The target was an ArsR family transcriptional regulator from Halobacteria, possibly a single domain of it. Its site, a largely helical surface with hydrophobic and charged residues, was addressed with a 63-residue minibinder.

Target sequence: MAGPHTSRLTETFDLLSHPYRRYVLYYLTRESEAVGIDTLAAVIANWDGDGTKTPPGSGRRDVETALRHTHLPKLADAGIVLFGTNADAIEFRATDRFDRILEETARLDGYMQTAPSE

Starting binder sequence: PNERRVLSLLEALKDELAIFSEENKEEFKRDLLRFVRAGRPSDDEVLRESKRIAKRIERRMAQ

Predicted complex (target, then binder):
């Protein structure tokens, strides 16, 4: 285990403290294949369209920029996702580490279980 | 509502919290419940406060 500011527990809280990162994980845990970053941005922008999760004025383009610049690199640095060869797709690398906590946060976030995976 | 959210979070993190003694688990629970009772924090705010409390306890454990 690394030093005191990089413990598994505090890393988990940090990674899950932004709605975009939580939503990425919700979507990827239900997909079995790599997902395009533009697809993630569209899904998140649609989920965010009720205006309760992020600042007003966030469109798909702004979501995609935040994913590419901030959120996906953060998840990748933690070893949770991998950028595909073209850097336009994302693969999920997470183990069962987040399964239980993501179930609880998804319920509290109101994430619908209507993903394509059925 | 907010109190149930904290209890659900604690159960979901049971294995991760196992590094804490029982006394430290109670401190974490008590302080987080105080936070959520004092306001109506969003999920983001709950998770960030959880991080702060956990880091404080872990620093003390490292002493």
């Amino acid at each position: 285990m690394a030093g005191p500011h990089t413990s598994r527990l505090t890393e988990t809280f940090d990674l899950l403290s932004h709605p975009y990162r939580r939503y990425v994980l919700y979507y990827l845990t239900r997909e079995s294949e790599a997902v395009g970053i533009d697809t993630l941005a569209a899904v998140i922008a649609n989920w965010d369209g009720d205006g309760t999760k992020t600042p007003p004025g966030s469109g798909r383009r702004d979501v995609e920029t935040a994913l590419r610049h901030t959120h996906l690199p953060k998840l990748a640095d933690a070893g949770i996702v991998l950028f595909g060869t073209n850097a336009d797709a994302i693969e999920f690398r997470a183990t069962d580490r987040f399964d239980r906590i993501l179930e609880e946060t998804a319920r509290l976030d109101g994430y619908m279980q209507t993903a394509p995976s059925e | 509502p907010n109190e149930r959210r904290v209890l659900s979070l604690l159960e979901a993190l049971k294995d991760e919290l196992a590094i804490f003694s029982e006394e430290n688990k109670e401190e974490f629970k008590r302080d987080l419940l105080r936070f959520v009772r004092a306001g109506r924090p969003s999920d983001d705010e709950v998770l960030r406060e959880s991080k702060r409390i956990a880091k404080r306890i872990e620093r003390r454990m490292a002493q």

Binder helix 1 lay against target L9, F13 and the stretch from R100 to L108, while helix 3 ran along target residues from S7 to R22. All structures and effects on binding described here were computed, not measured in a laboratory. Each candidate was compared with the baseline, the best design up to that point.

The first candidate combined D15P, D44K and A54K. Binder D15 had formed a salt bridge with target R100, D44 had paired with target R22 and touched P19, and A54 had rested on target L9 and F13. The result was a large predicted loss, with no reliable pose. A proline within a helix, a lysine facing an arginine and crowding at position 54 were all plausible causes, but could not be separated.

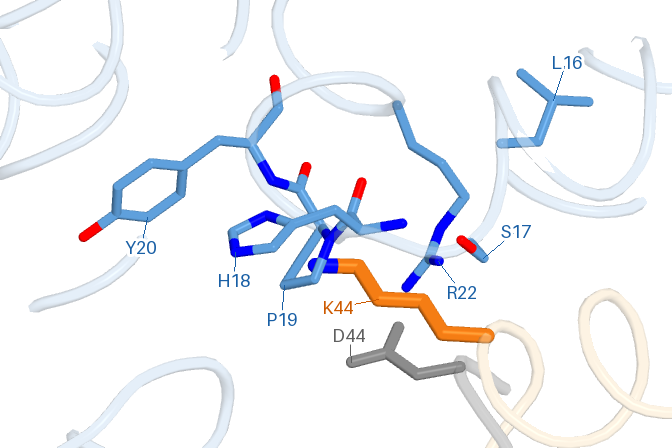
D44K laid onto the baseline pose near target S17, P19 and R22, with the old side chain gray, the new one orange and target residues blue. In every panel, a dashed line is a polar contact in that particular model; the text counts only contacts that most of the models share.

The change S50A removed the hydroxyl from a helix 3 serine lying against target F13. The prediction was essentially unchanged, and the serine stayed. Alanine kept the contact, suggesting that the hydroxyl contributed little.

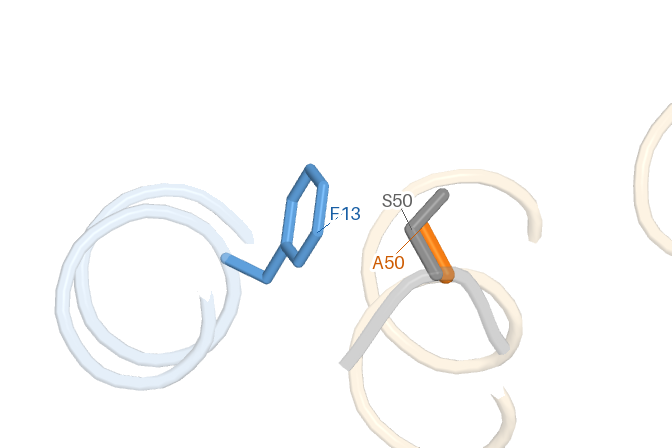
S50A beside target F13.

K51F replaced a binder lysine that touched target T10 and F13 and formed a salt bridge with D14. This candidate came out behind in the prediction and could not be placed with confidence. A phenyl ring cannot pair with a carboxylate, which may explain the loss.

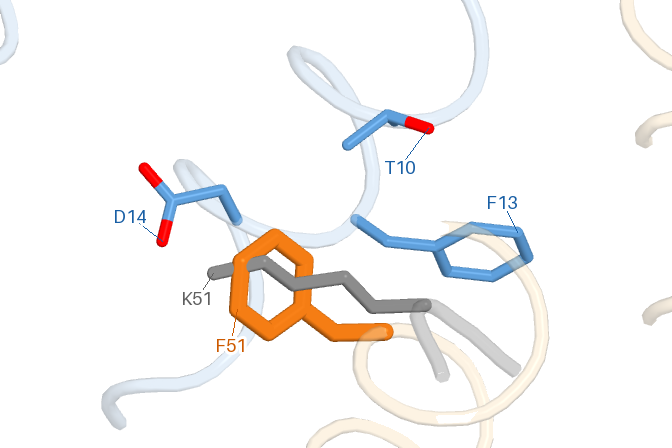
K51F with target T10, F13 and D14.

In helix 1, L13E put an acid in place of a leucine that contacted target L9, F13 and I101. The change was computed to be unfavorable. No dependable pose emerged, but burying a charge among these hydrophobic residues was probably costly.

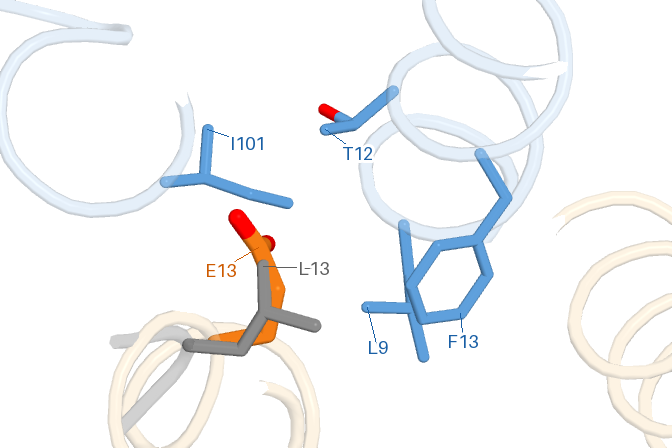
L13E among target L9, T12, F13 and I101.

K55R exchanged one basic residue for another where the binder met target T10. The prediction registered no real difference, and the change was set aside. Arginine reached the same threonine, so either long side chain appeared adequate.

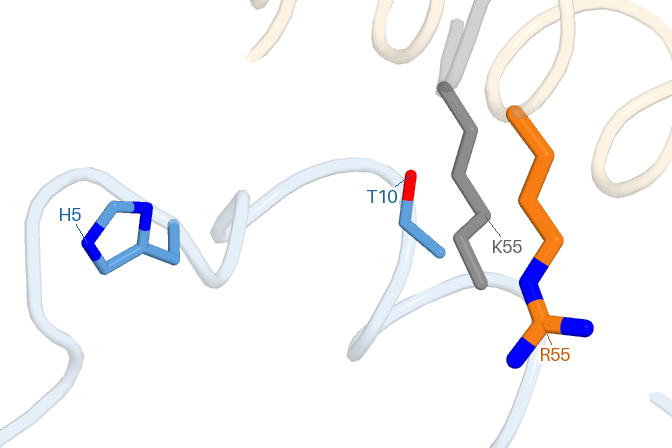
K55R near target H5 and T10.

With A54H, an imidazole ring replaced the small binder side chain facing target L9 and F13. A large predicted loss followed, and the pose became uncertain. Helix 3 probably approached the target too closely here to accommodate a ring.

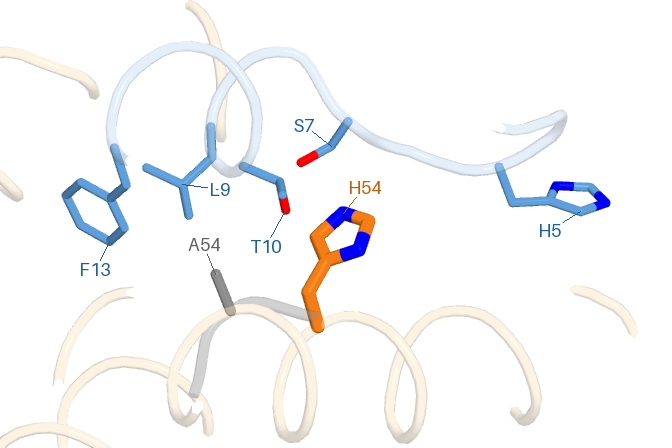
A54H with target S7, L9, T10 and F13.

The next candidate carried D15E, R48Q and E58M. In the baseline, binder D15 paired with target R100, R48 hydrogen-bonded to the backbone of target S17, and E58 hydrogen-bonded to target S7. Together the changes were computed to be unfavorable, leaving no trustworthy pose. Disturbed polar contacts were a possible cause, although no single change could be blamed.

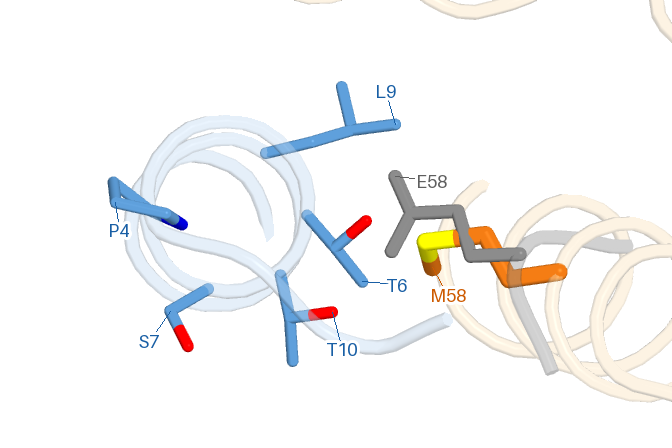
E58M near target S7, L9 and T10.

R5E reversed the charge of a helix 1 residue that leaned on target L108. It produced a large predicted gain and became the baseline. The glutamate still touched L108, while binder S8 now hydrogen-bonded to target E104 and binder A54 lost contact with target L9. These small shifts did not readily explain so large an effect, and removing arginine may have mattered as much as adding glutamate.

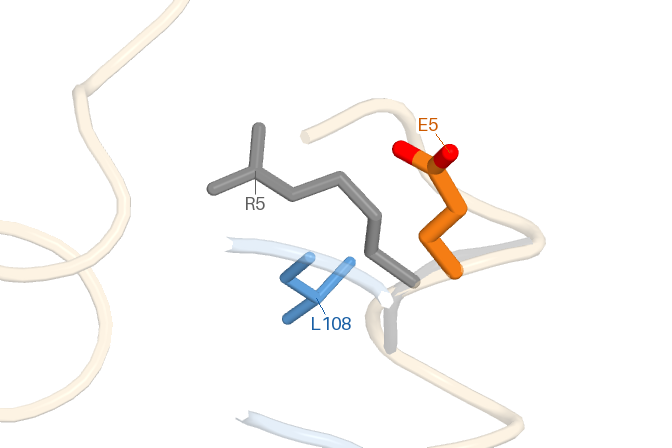
R5E beside target L108.

K14E, L47A and R48T were then introduced together. Binder L47 had been seated against target L16, S17 and R22, whereas K14 and R48 only grazed target R100 and S17, respectively. The candidate fell far behind in the prediction, without a credible pose. Loss of the leucine's packing was a reasonable suspect, but it was not tested alone.

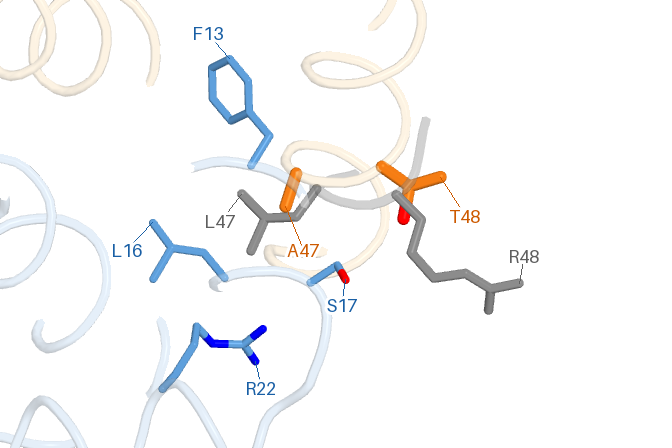
L47A and R48T with target F13, L16, S17 and R22.

L13Q placed a neutral amide where the binder leucine touched target F13 and I101. It came out level in the prediction and was not retained. Glutamine preserved both contacts, while binder L9 shifted from target I101 to E104 and L108, and binder S8 lost its hydrogen bond. Taken with L13E, this suggested that the position tolerated polarity better than negative charge.

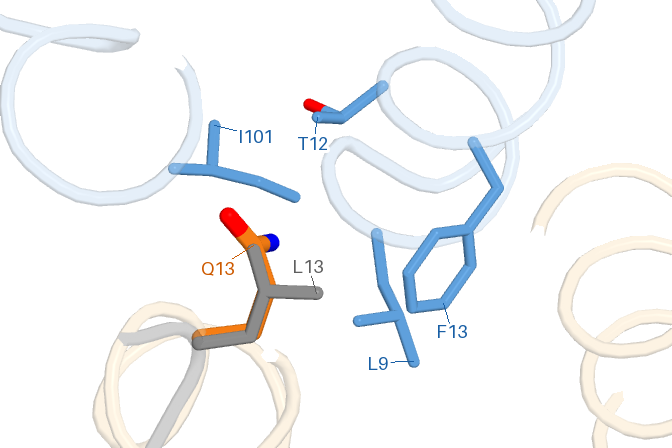
L13Q among target L9, T12, F13 and I101.

S50A was examined again, now with E5 present and the serine still against target F13. The computed effect was neutral, so the baseline stood. Alanine held the contact and binder L9 additionally reached target E104; either small residue seemed to fit.

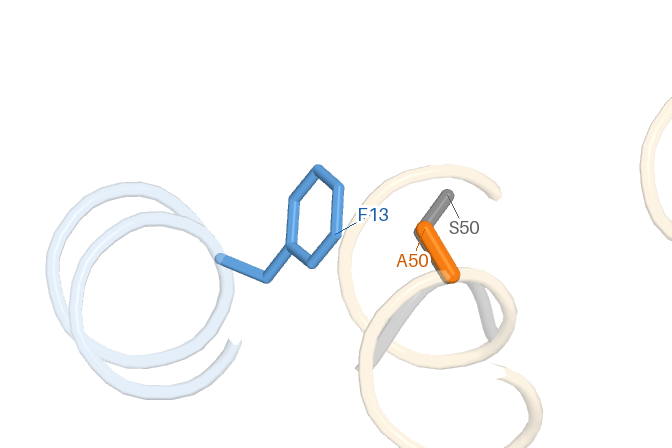
S50A next to target F13.

D44S replaced the binder aspartate that touched target P19 and formed a salt bridge with R22. The candidate came out ahead in the prediction and was carried forward. Serine hydrogen-bonded to target R22 and the backbone of S17, and binder R48 regained its own bond to that backbone. This network apparently outweighed the lost salt bridge.

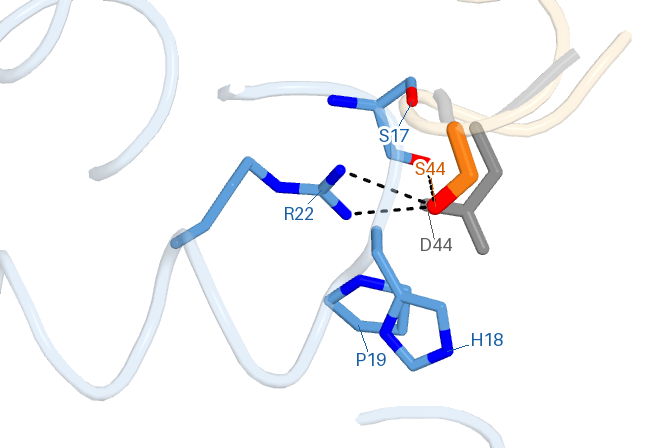
D44S with target S17, H18, P19 and R22.

E5F introduced an aromatic ring where the binder glutamate met target L108. The outcome was a predicted loss, although phenylalanine contacted target E104, T105 and L108. Hydrogen bonds from binder S8 to target E104 and from binder D43 to the backbone of target D109 disappeared, as did the contact of binder P1 with L108. The ring may have gained its packing at its neighbors' expense.

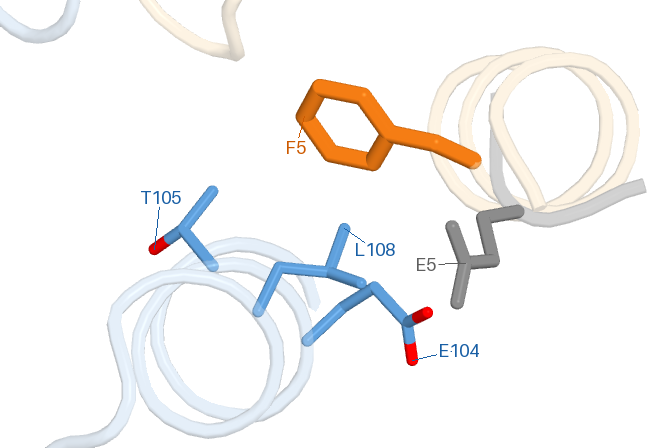
E5F against target E104, T105 and L108.

Another candidate joined E5Q, D43L and S44E. Binder E5 and D43 had both touched target L108, with D43 bonded to the backbone of target D109 yet close to its negative charge; S44 had bonded to target S17 and R22. The combination was computed to be favorable and became the baseline. Q5 stayed on target L108, L43 settled against target R22, T105 and L108, and E44 touched target P19, while the hydrogen bonds of binder positions 44 and 48 were lost. Trading charge repulsion for hydrophobic packing at position 43 was a plausible explanation, but no candidate isolated it.

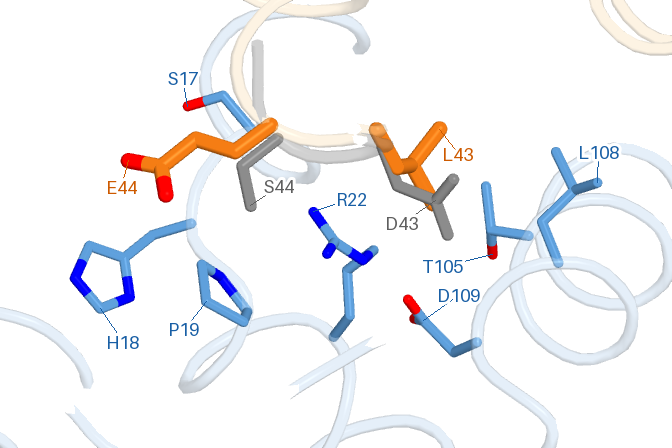
D43L and S44E with target P19, R22, T105, L108 and D109.

R48K shortened a basic binder residue that by now only brushed target S17. Neither a gain nor a loss was predicted, and arginine was kept. Lysine made equally marginal contact, consistent with a minor role in this baseline.

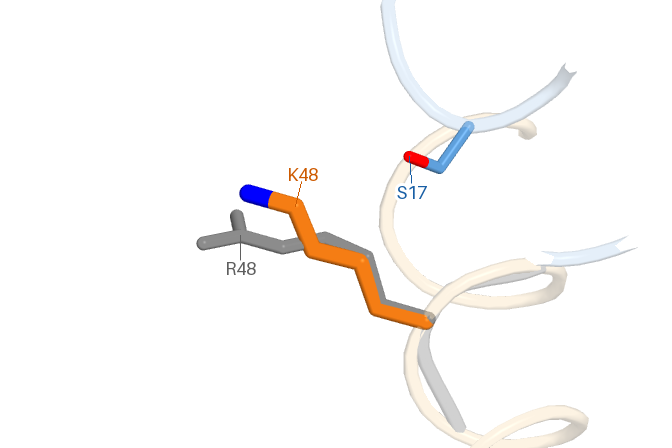
R48K near target S17.

L9V, L47M and K51R were applied as a set. Binder L9 had spanned target I101, E104, T105 and L108, L47 had covered target F13, L16 and S17, and K51 had paired with target D14. The candidate was about even in the prediction and was not adopted. Valine reached only I101, methionine kept the leucine's partners, arginine touched D14 without a salt bridge, and binder P1 left target L108. The thinner contacts did not explain the unchanged outcome.

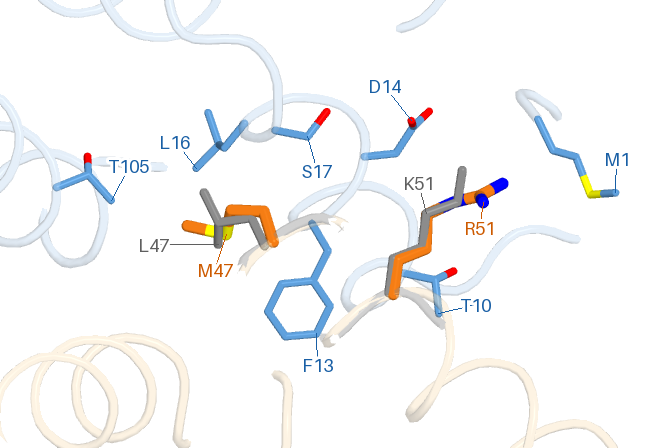
L47M and K51R with target F13, D14, L16 and S17.

The best design overall was therefore the candidate that introduced E5Q, D43L and S44E. It differed from the start by R5Q, D43L and D44E, and came out far ahead of it in the prediction, with a confidently modelled interface.

Final binder sequence: PNERQVLSLLEALKDELAIFSEENKEEFKRDLLRFVRAGRPSLEEVLRESKRIAKRIERRMAQ

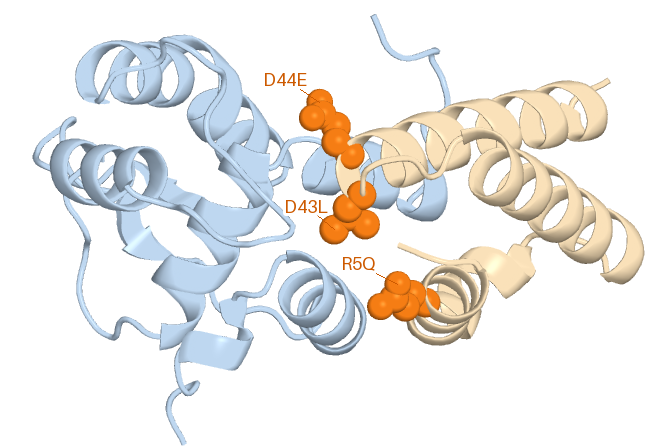
The final complex, with the target pale blue, the binder pale orange and side chains differing from the start as orange spheres.

Taken together, the predictions favored hydrophobic coverage of target L9, F13, I101 and L108. Binder L17, I19 and F20 covered target L9; binder L13, F28 and L47 surrounded F13; and binder L9, A12 and L43 met the helix bearing I101 and L108. Small residues suited binder positions 50 and 54, and leucine or methionine suited position 47. Polar contacts came from binder K51 with target D14 and binder E58 with target S7. Glutamate was preferred to arginine or phenylalanine at position 5, and serine to aspartate at 44, although the best combination carried glutamine and glutamate there. The predictions argued against an acid at position 13, an aromatic ring at 51 and, most strongly, bulk at 54.